# Substitutions in a minibinder against an HPt domain-containing protein

The target was an HPt domain-containing protein from Nitrososphaeria.

Target sequence, possibly one domain of the protein: MSDEFLKVATQEINDELSSITKILDSCKNDIDVSKNSDKIEQHMHKIKGLAPMMGKENVGNLAKTLDSVLKKIVSGYRVDGFYEPLSISIKQMTIAMEKTHDLGEVQVQISDIASKITD

Starting binder sequence: SPAERKARHRRFVRRLLFRRLAAAIRRHSGGKLTTAEIEAEAQRLVDENEEPMLALRMKYAAENGED

Backbone model:
Amino acid sequence: MSDEFLKVATQEINDELSSITKILDSCKNDIDVSKNSDKIEQHMHKIKGLAPMMGKENVGNLAKTLDSVLKKIVSGYRVDGFYEPLSISIKQMTIAMEKTHDLGEVQVQISDIASKITD
Amino acid sequence: SPAERKARHRRFVRRLLFRRLAAAIRRHSGGKLTTAEIEAEAQRLVDENEEPMLALRMKYAAENGED
Repeated sequence: MSDEFLKVATQEINDELSSITKILDSCKNDIDVSKNSDKIEQHMHKIKGLAPMMGKENVGNLAKTLDSVLKKIVSGYRVDGFYEPLSISIKQMTIAMEKTHDLGEVQVQISDIASKITD
Repeated sequence: SPAERKARHRRFVRRLLFRRLAAAIRRHSGGKLTTAEIEAEAQRLVDENEEPMLALRMKYAAENGED
């Protein structure tokens, strides 16, 4: 892949992460996240799609799990304890876009939250 | 079939890449580019990088059961 492509694609993912960060800066709790969940999900969905195609599999995996939780919240599920792990995840993904950075701990935390959502 | 799966992934890659790259180019152009120039640049980047991107997409989809 060309350096020019990677620069533009990285800019796109960083723009989406920045948009989510701005939304989360206005949030204080899970209720606020739920109220903004549609907007957050739209940005997350774009990261999920693009990150694997530029070789950022760990960012893609985390975005996929976050998107699955966000889709449940958009559909009306109450997910307690999601705000803080979501906020941490966005910060960690931002670092992982700039340099090699392990997302394993936050991935496990989000996967655990996702697994506890019941129909 | 494998050929149908690859074609599906190629369409996915091309559509999403064009949309995402055009949006990023527009946001970072500082207003210096016309829509036609932005789309031409996005299309060029898609065309030049499609095959390695498709390979990564297909690898990721297989690893995650998304074939």

All structures and effects on binding described here were computed, and none was tested experimentally.

## Binder helix 1 and the far end of helix 2

The first trial was R27N, in helix 1. Binder Arg27 had formed salt bridges with target Glu12 and Asp15 and rested against the latter. Going by the prediction, R27N probably impaired binding severely. The variant could not be placed reliably on the target, so its contacts were unknown. A short, neutral asparagine presumably had neither the reach nor the charge to engage those carboxylates.

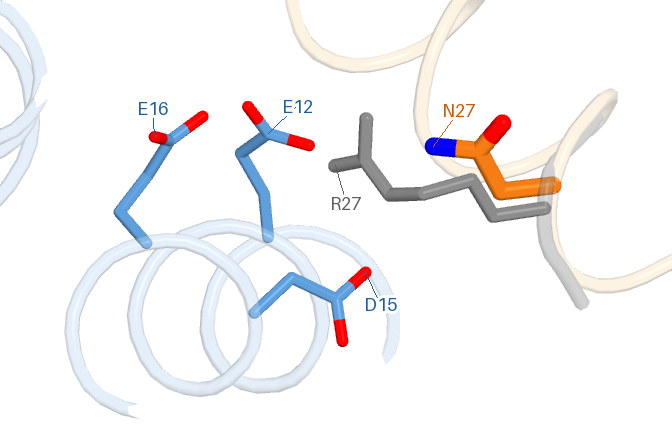
R27N near target Glu12, Asp15 and Glu16, with the old side chain in gray, the new one in orange and target residues in blue. Throughout, dashed lines are the polar contacts of just the one model drawn; the discussion ignores those that don't recur across predictions.

F12V replaced binder Phe12, a helix 1 residue with no consistent target contact. This aromatic-to-aliphatic substitution greatly weakened predicted binding, and no dependable model of the complex emerged. The starting contacts did not explain the loss, although the ring may have supported the binder's fold or shielded the edge of the interface.

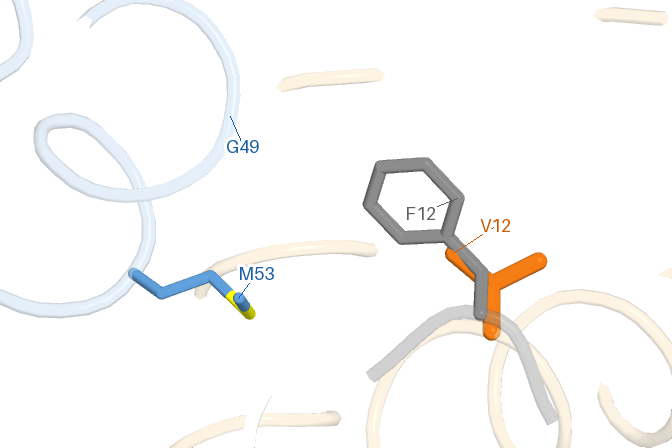
F12V, shown with target Gly49 and Met53.

Y60S changed helix 2, where binder Tyr60 had lain against target Pro52, Glu57 and Asn61, hydrogen bonding to Asn61 and to the backbone of Gly60 and Asn61. Following Y60S, predicted binding was sharply reduced, and the binder's position became uncertain. Serine kept a hydroxyl but lacked the ring, which had likely supplied both the packing surface and the reach for those hydrogen bonds.

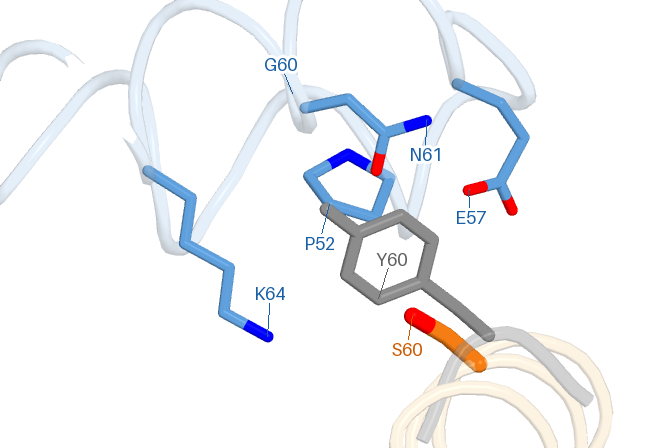
Y60S among target Pro52, Glu57, Gly60, Asn61 and Lys64.

L16V shortened binder Leu16, which had made no persistent contact from its place in helix 1. The computed verdict was an improved binder, and this variant became the working design. Val16 packed against target Met53, as did binder Phe12, while binder Arg20 gained a salt bridge to target Glu16. Binder Tyr60 lost its hydrogen bonds to the target backbone. The smaller side chain may have let helix 1 settle more snugly, outweighing that loss.

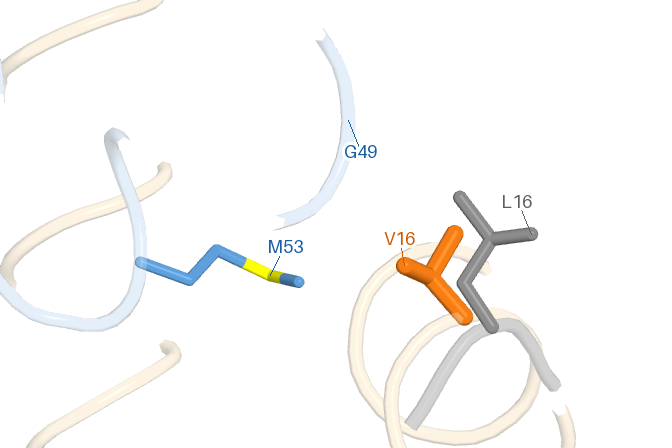
L16V beside target Gly49 and Met53.

## Along binder helix 2

N49A trimmed binder Asn49, which had hydrogen bonded to target Ser2, including its backbone, and leaned on target Phe5. With N49A applied, binding was expected to go down steeply. No trustworthy arrangement of the two chains was obtained. Alanine's methyl group cannot form hydrogen bonds, so the substitution plausibly released an anchor on the target's N terminus.

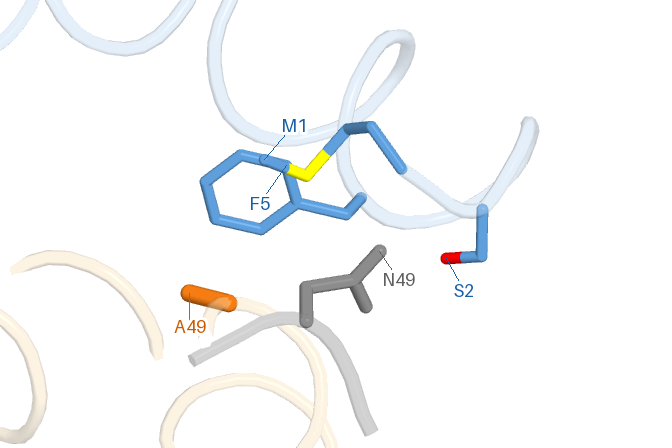
N49A with target Met1, Ser2 and Phe5.

Y60W put tryptophan in place of binder Tyr60, which in the working design touched target Pro52, Glu57 and Asn61 and hydrogen bonded to Asn61. The variant's predicted affinity was higher, and Y60W joined L16V in the working design.

Trp60 kept the hydrogen bond and the packing on Pro52 and Glu57, and also reached target Lys48 and Lys64. Elsewhere, binder Lys59 paired with target Glu57, binder Asn64 made a backbone hydrogen bond with target Lys64, and target Met54 touched binder Met53 instead of binder Leu56. Taken with Y60S, this suggested a site that rewarded a broad aromatic face, against which proline and the hydrocarbon stems of lysines could lie.

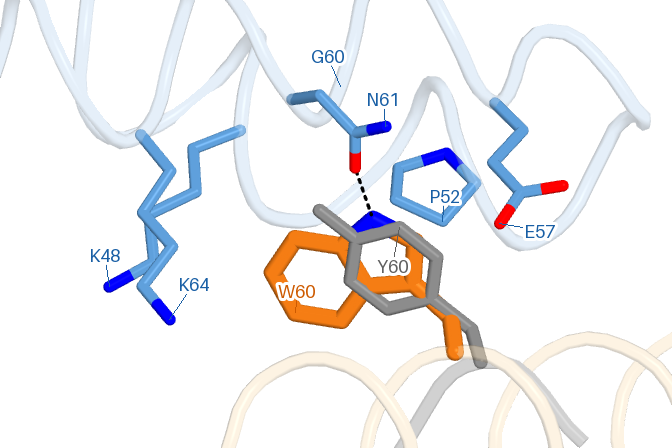
Y60W among target Lys48, Pro52, Glu57, Gly60, Asn61 and Lys64.

## The target's N terminus and first helix

R20K exchanged one positive residue for another in helix 1. Binder Arg20 had packed against target Glu12, Lys46 and Leu50, forming salt bridges with Glu12 and Glu16 while sitting close to the like charge of Lys46. According to the model, R20K probably impaired binding by a wide margin. Lys20 touched only Leu50, and several other packing contacts went, including that of binder Leu21 with target Ala9, although binder Leu56 picked up target Gly55. Charge alone was apparently insufficient, perhaps because lysine covered this surface less well than arginine's flat guanidinium group.

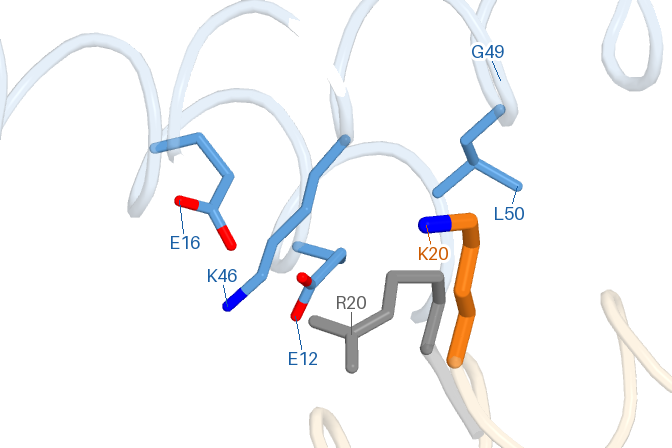
R20K with target Glu12, Glu16, Lys46, Gly49 and Leu50.

R44N replaced binder Arg44 in helix 2, the salt-bridge partner of target Glu4. This charge-removing substitution weakened modelled binding drastically. Asn44 found no lasting target contact, and the rest of the interface showed no change. The simplest reading was that the ion pair mattered, possibly also because Arg44 offset the negative charge of binder Glu41 near the same glutamate.

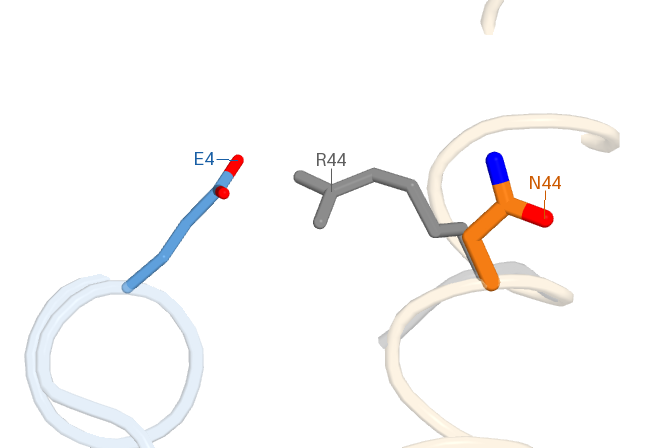
R44N opposite target Glu4.

N49Q added a methylene to binder Asn49, the amide that hydrogen bonded to target Ser2 and touched Phe5. After this substitution, computed binding was greatly reduced. Gln49 still bonded to Ser2 and packed on Phe5, and it also touched target Met1, but the bond to the Ser2 backbone was gone. Binder Pro52 and Leu56 lost contact with target Met1, and binder Leu45 with target Val8. The longer amide seemed to fit the local geometry poorly.

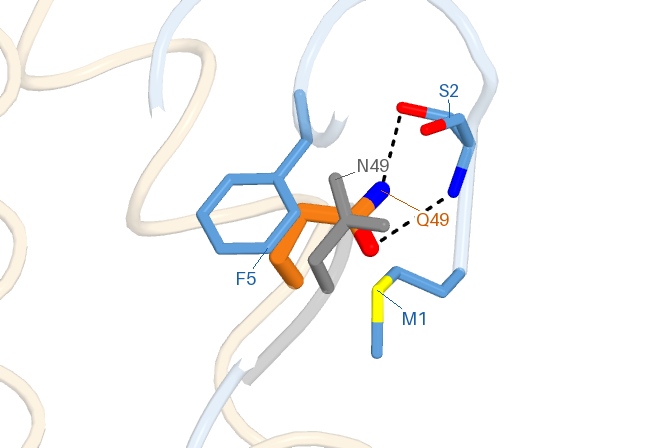
N49Q beside target Met1, Ser2 and Phe5.

A24S added a hydroxyl to binder Ala24, which had sat against target Glu12 from helix 1. The predicted verdict was an impaired binder, by a clear though not drastic margin. Ser24 kept the Glu12 contact and gained a hydrogen bond to the backbone of target Val8. That bond may not have repaid the cost of stripping water from the hydroxyl, and serine also favors helices less than alanine does.

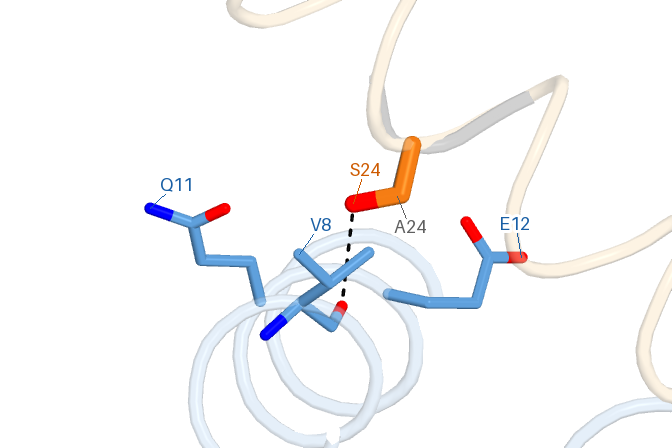
A24S with target Val8, Gln11 and Glu12.

H28N altered the next turn of helix 1, where binder His28 had packed against target Gln11 and Asp15 and hydrogen bonded to Asp15. When H28N was applied, predicted binding went down sharply. Asn28 held no stable contact. Binder Arg20 also lost its salt bridge to target Glu12, while binder Leu21 and Arg27 stopped packing on target Ala9 and Asp15, respectively. The imidazole may have kept this end of the helix seated across a gap too wide for asparagine.

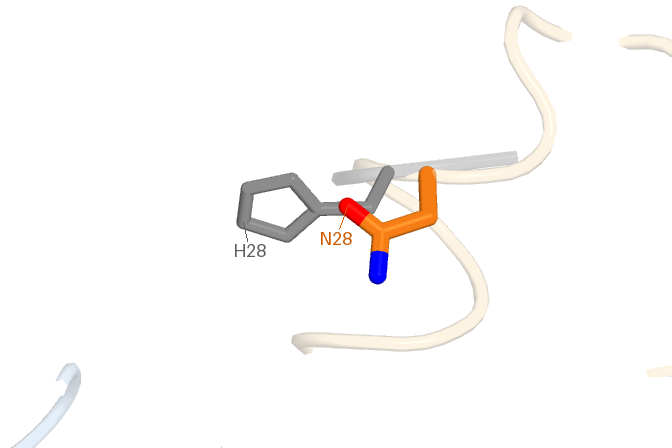
H28N, with the old binder laid onto the new pose and no target residue close enough to be drawn.

N49L put a similarly sized hydrophobic residue in place of binder Asn49, the partner of target Ser2 and Phe5. Modelled affinity was far lower than that of the working design, and the binding geometry could not be established with confidence. With alanine, glutamine and leucine all faring badly, the position appeared to need both hydrogen bonding and asparagine's particular length.

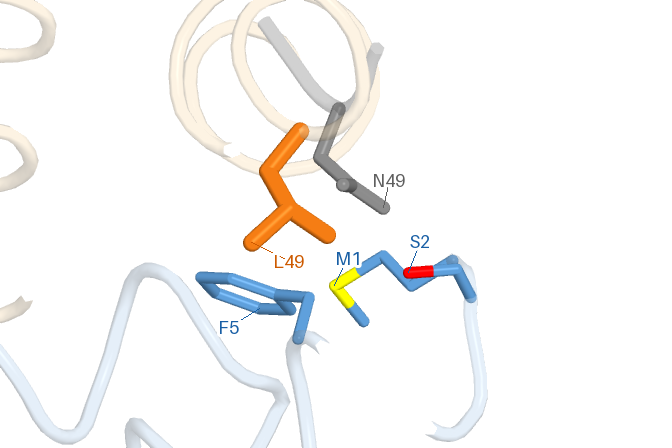
N49L laid onto the earlier design's pose, with target Met1, Ser2 and Phe5.

## Around target Met53, Glu12 and Glu4

R57V replaced binder Arg57, which had rested on target Met53 from helix 2. The prediction was that R57V probably impaired binding heavily. Val57 still touched that methionine, and binder Asn49 gained contact with target Met1. However, binder Val13 came off target Met53, and binder Arg20 lost its salt bridges to target Glu12 and Glu16. The damage therefore looked indirect, perhaps because a short, branched residue altered how the binder's helices sat together.

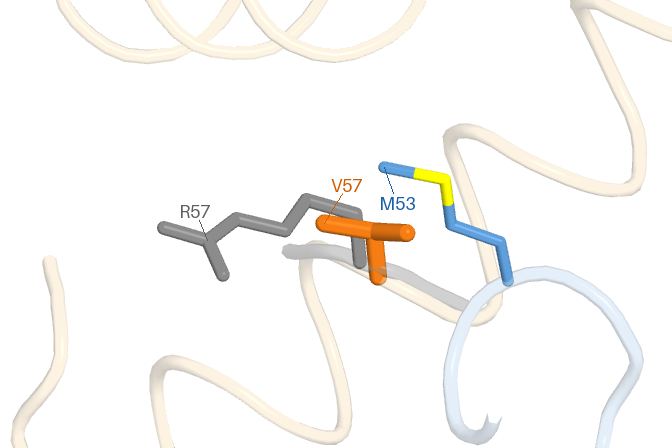
R57V next to target Met53.

R20Y placed a ring where binder Arg20 had bridged target Glu12 and Glu16 and packed on Glu12, Lys46 and Leu50. This charged-to-aromatic substitution left predicted binding about as it was, and it was not carried forward. Tyr20 retained that packing without the salt bridges. Binder Glu66 gained packing on target Lys64, while binder Val16 and Met53 lost it on target Met53 and Met54, respectively. Set beside R20K, this suggested that covering the surface mattered more than charge. Relief of the repulsion from Lys46 may also have helped.

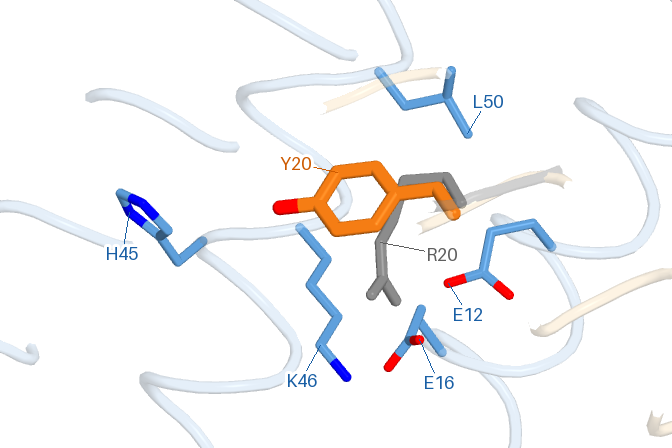
R20Y among target Glu12, Glu16, His45, Lys46 and Leu50.

L17A cut back binder Leu17 in helix 1, which in the working design packed against target Phe5. Following L17A, predicted binding was enhanced, and the substitution was kept alongside L16V and Y60W.

Ala17 only grazed target Met53, but binder Val16 now reached target Gly49, binder Ile25 reached target Val8, and binder Asn49 reached target Met1. In exchange, binder Met53 left target Met1 and Met54, and binder Arg57 left target Met53. Removing bulk may have let helix 1 lie closer along its length, although this mixture of gains and losses did not settle the cause.

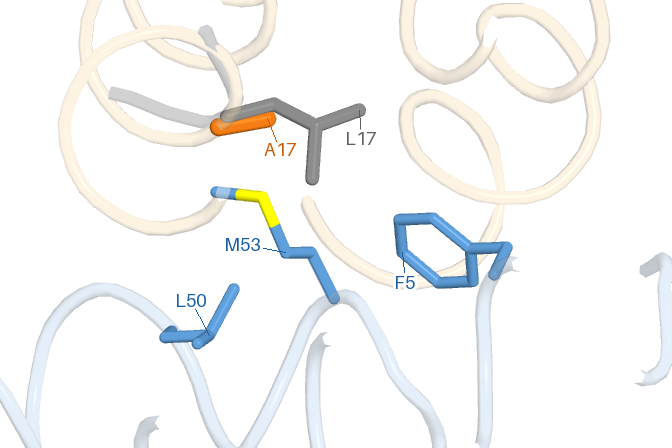
L17A with target Phe5, Leu50 and Met53.

R20L was made on this updated working design, in which binder Arg20 still packed on target Glu12, Lys46 and Leu50 and paired with Glu12 and Glu16. The modelled verdict was an equivalent binder, so arginine stayed. Leu20 preserved the packing but not the salt bridges. Binder Met53 regained target Met1, while binder Val16 lost target Gly49 and binder Glu66 lost its salt bridge to target Lys64. Like tyrosine, leucine covered the surface that lysine had left, supporting the idea that packing was the main requirement here.

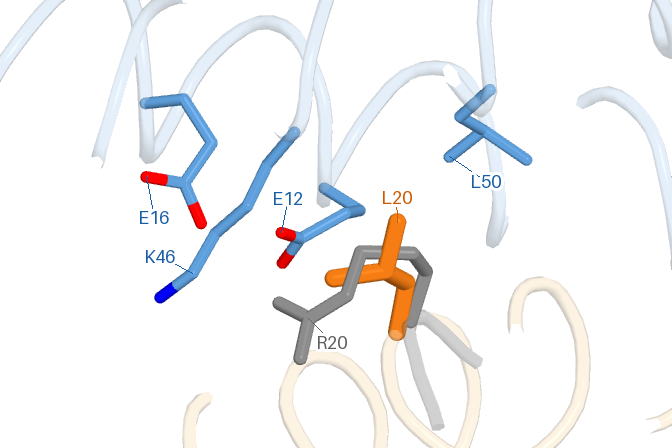
R20L beside target Glu12, Glu16, Lys46 and Leu50.

E41D shortened binder Glu41 in helix 2, whose negative charge had sat near that of target Glu4. With E41D applied, binding was predicted to stay roughly flat, and the substitution was not adopted. Asp41 had no regular contact with the target. Any repulsion it relieved was presumably too small to matter, or was offset by aspartate's weaker preference for helices.

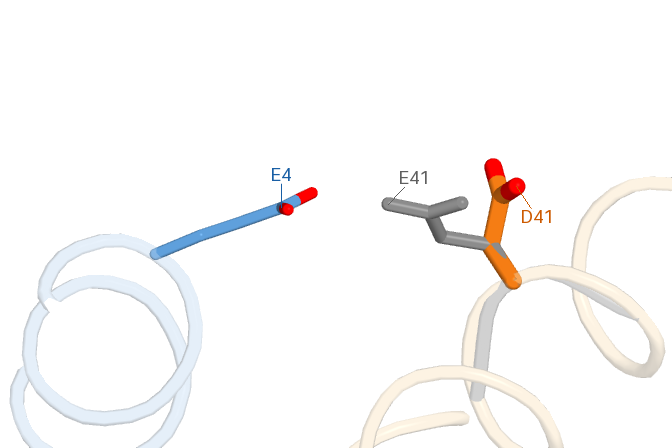
E41D opposite target Glu4.

## The interface as a whole

The best design of the series carried L16V, L17A and Y60W. It was predicted to bind far better than the starting design, and its interface was modelled with confidence.

Final binder sequence: SPAERKARHRRFVRRVAFRRLAAAIRRHSGGKLTTAEIEAEAQRLVDENEEPMLALRMKWAAENGED

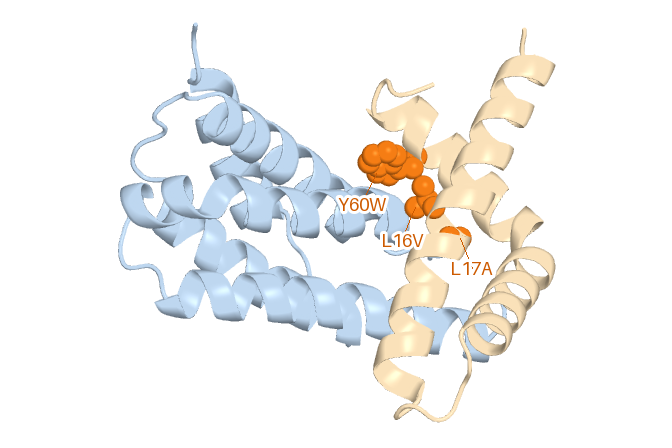
The final complex, with the target in pale blue, the binder in pale orange and the side chains that differ from the start as orange spheres.

Along the target's acidic first helix, the predictions favored long basic or hydrogen-bonding side chains: binder Arg44 for target Glu4, Arg27 for Glu12 and Asp15, and His28 for Gln11 and Asp15. At target Ser2 they favored binder Asn49 over every alternative tried. Binder position 60 did best with a large aromatic residue, preferably tryptophan, lying against target Pro52 and the nearby lysines. Binder position 20 accepted arginine, tyrosine or leucine, each of which covered target Glu12, Lys46 and Leu50.

Near target Met53, the predictions favored compact nonpolar residues at binder positions 16 and 17, but disfavored valine in place of binder Phe12 or Arg57. The other substitutions to avoid were asparagine at binder positions 27, 28 and 44, serine at 24 or 60, and the seemingly conservative R20K and N49Q, which kept the charge or the amide but lost the modelled fit.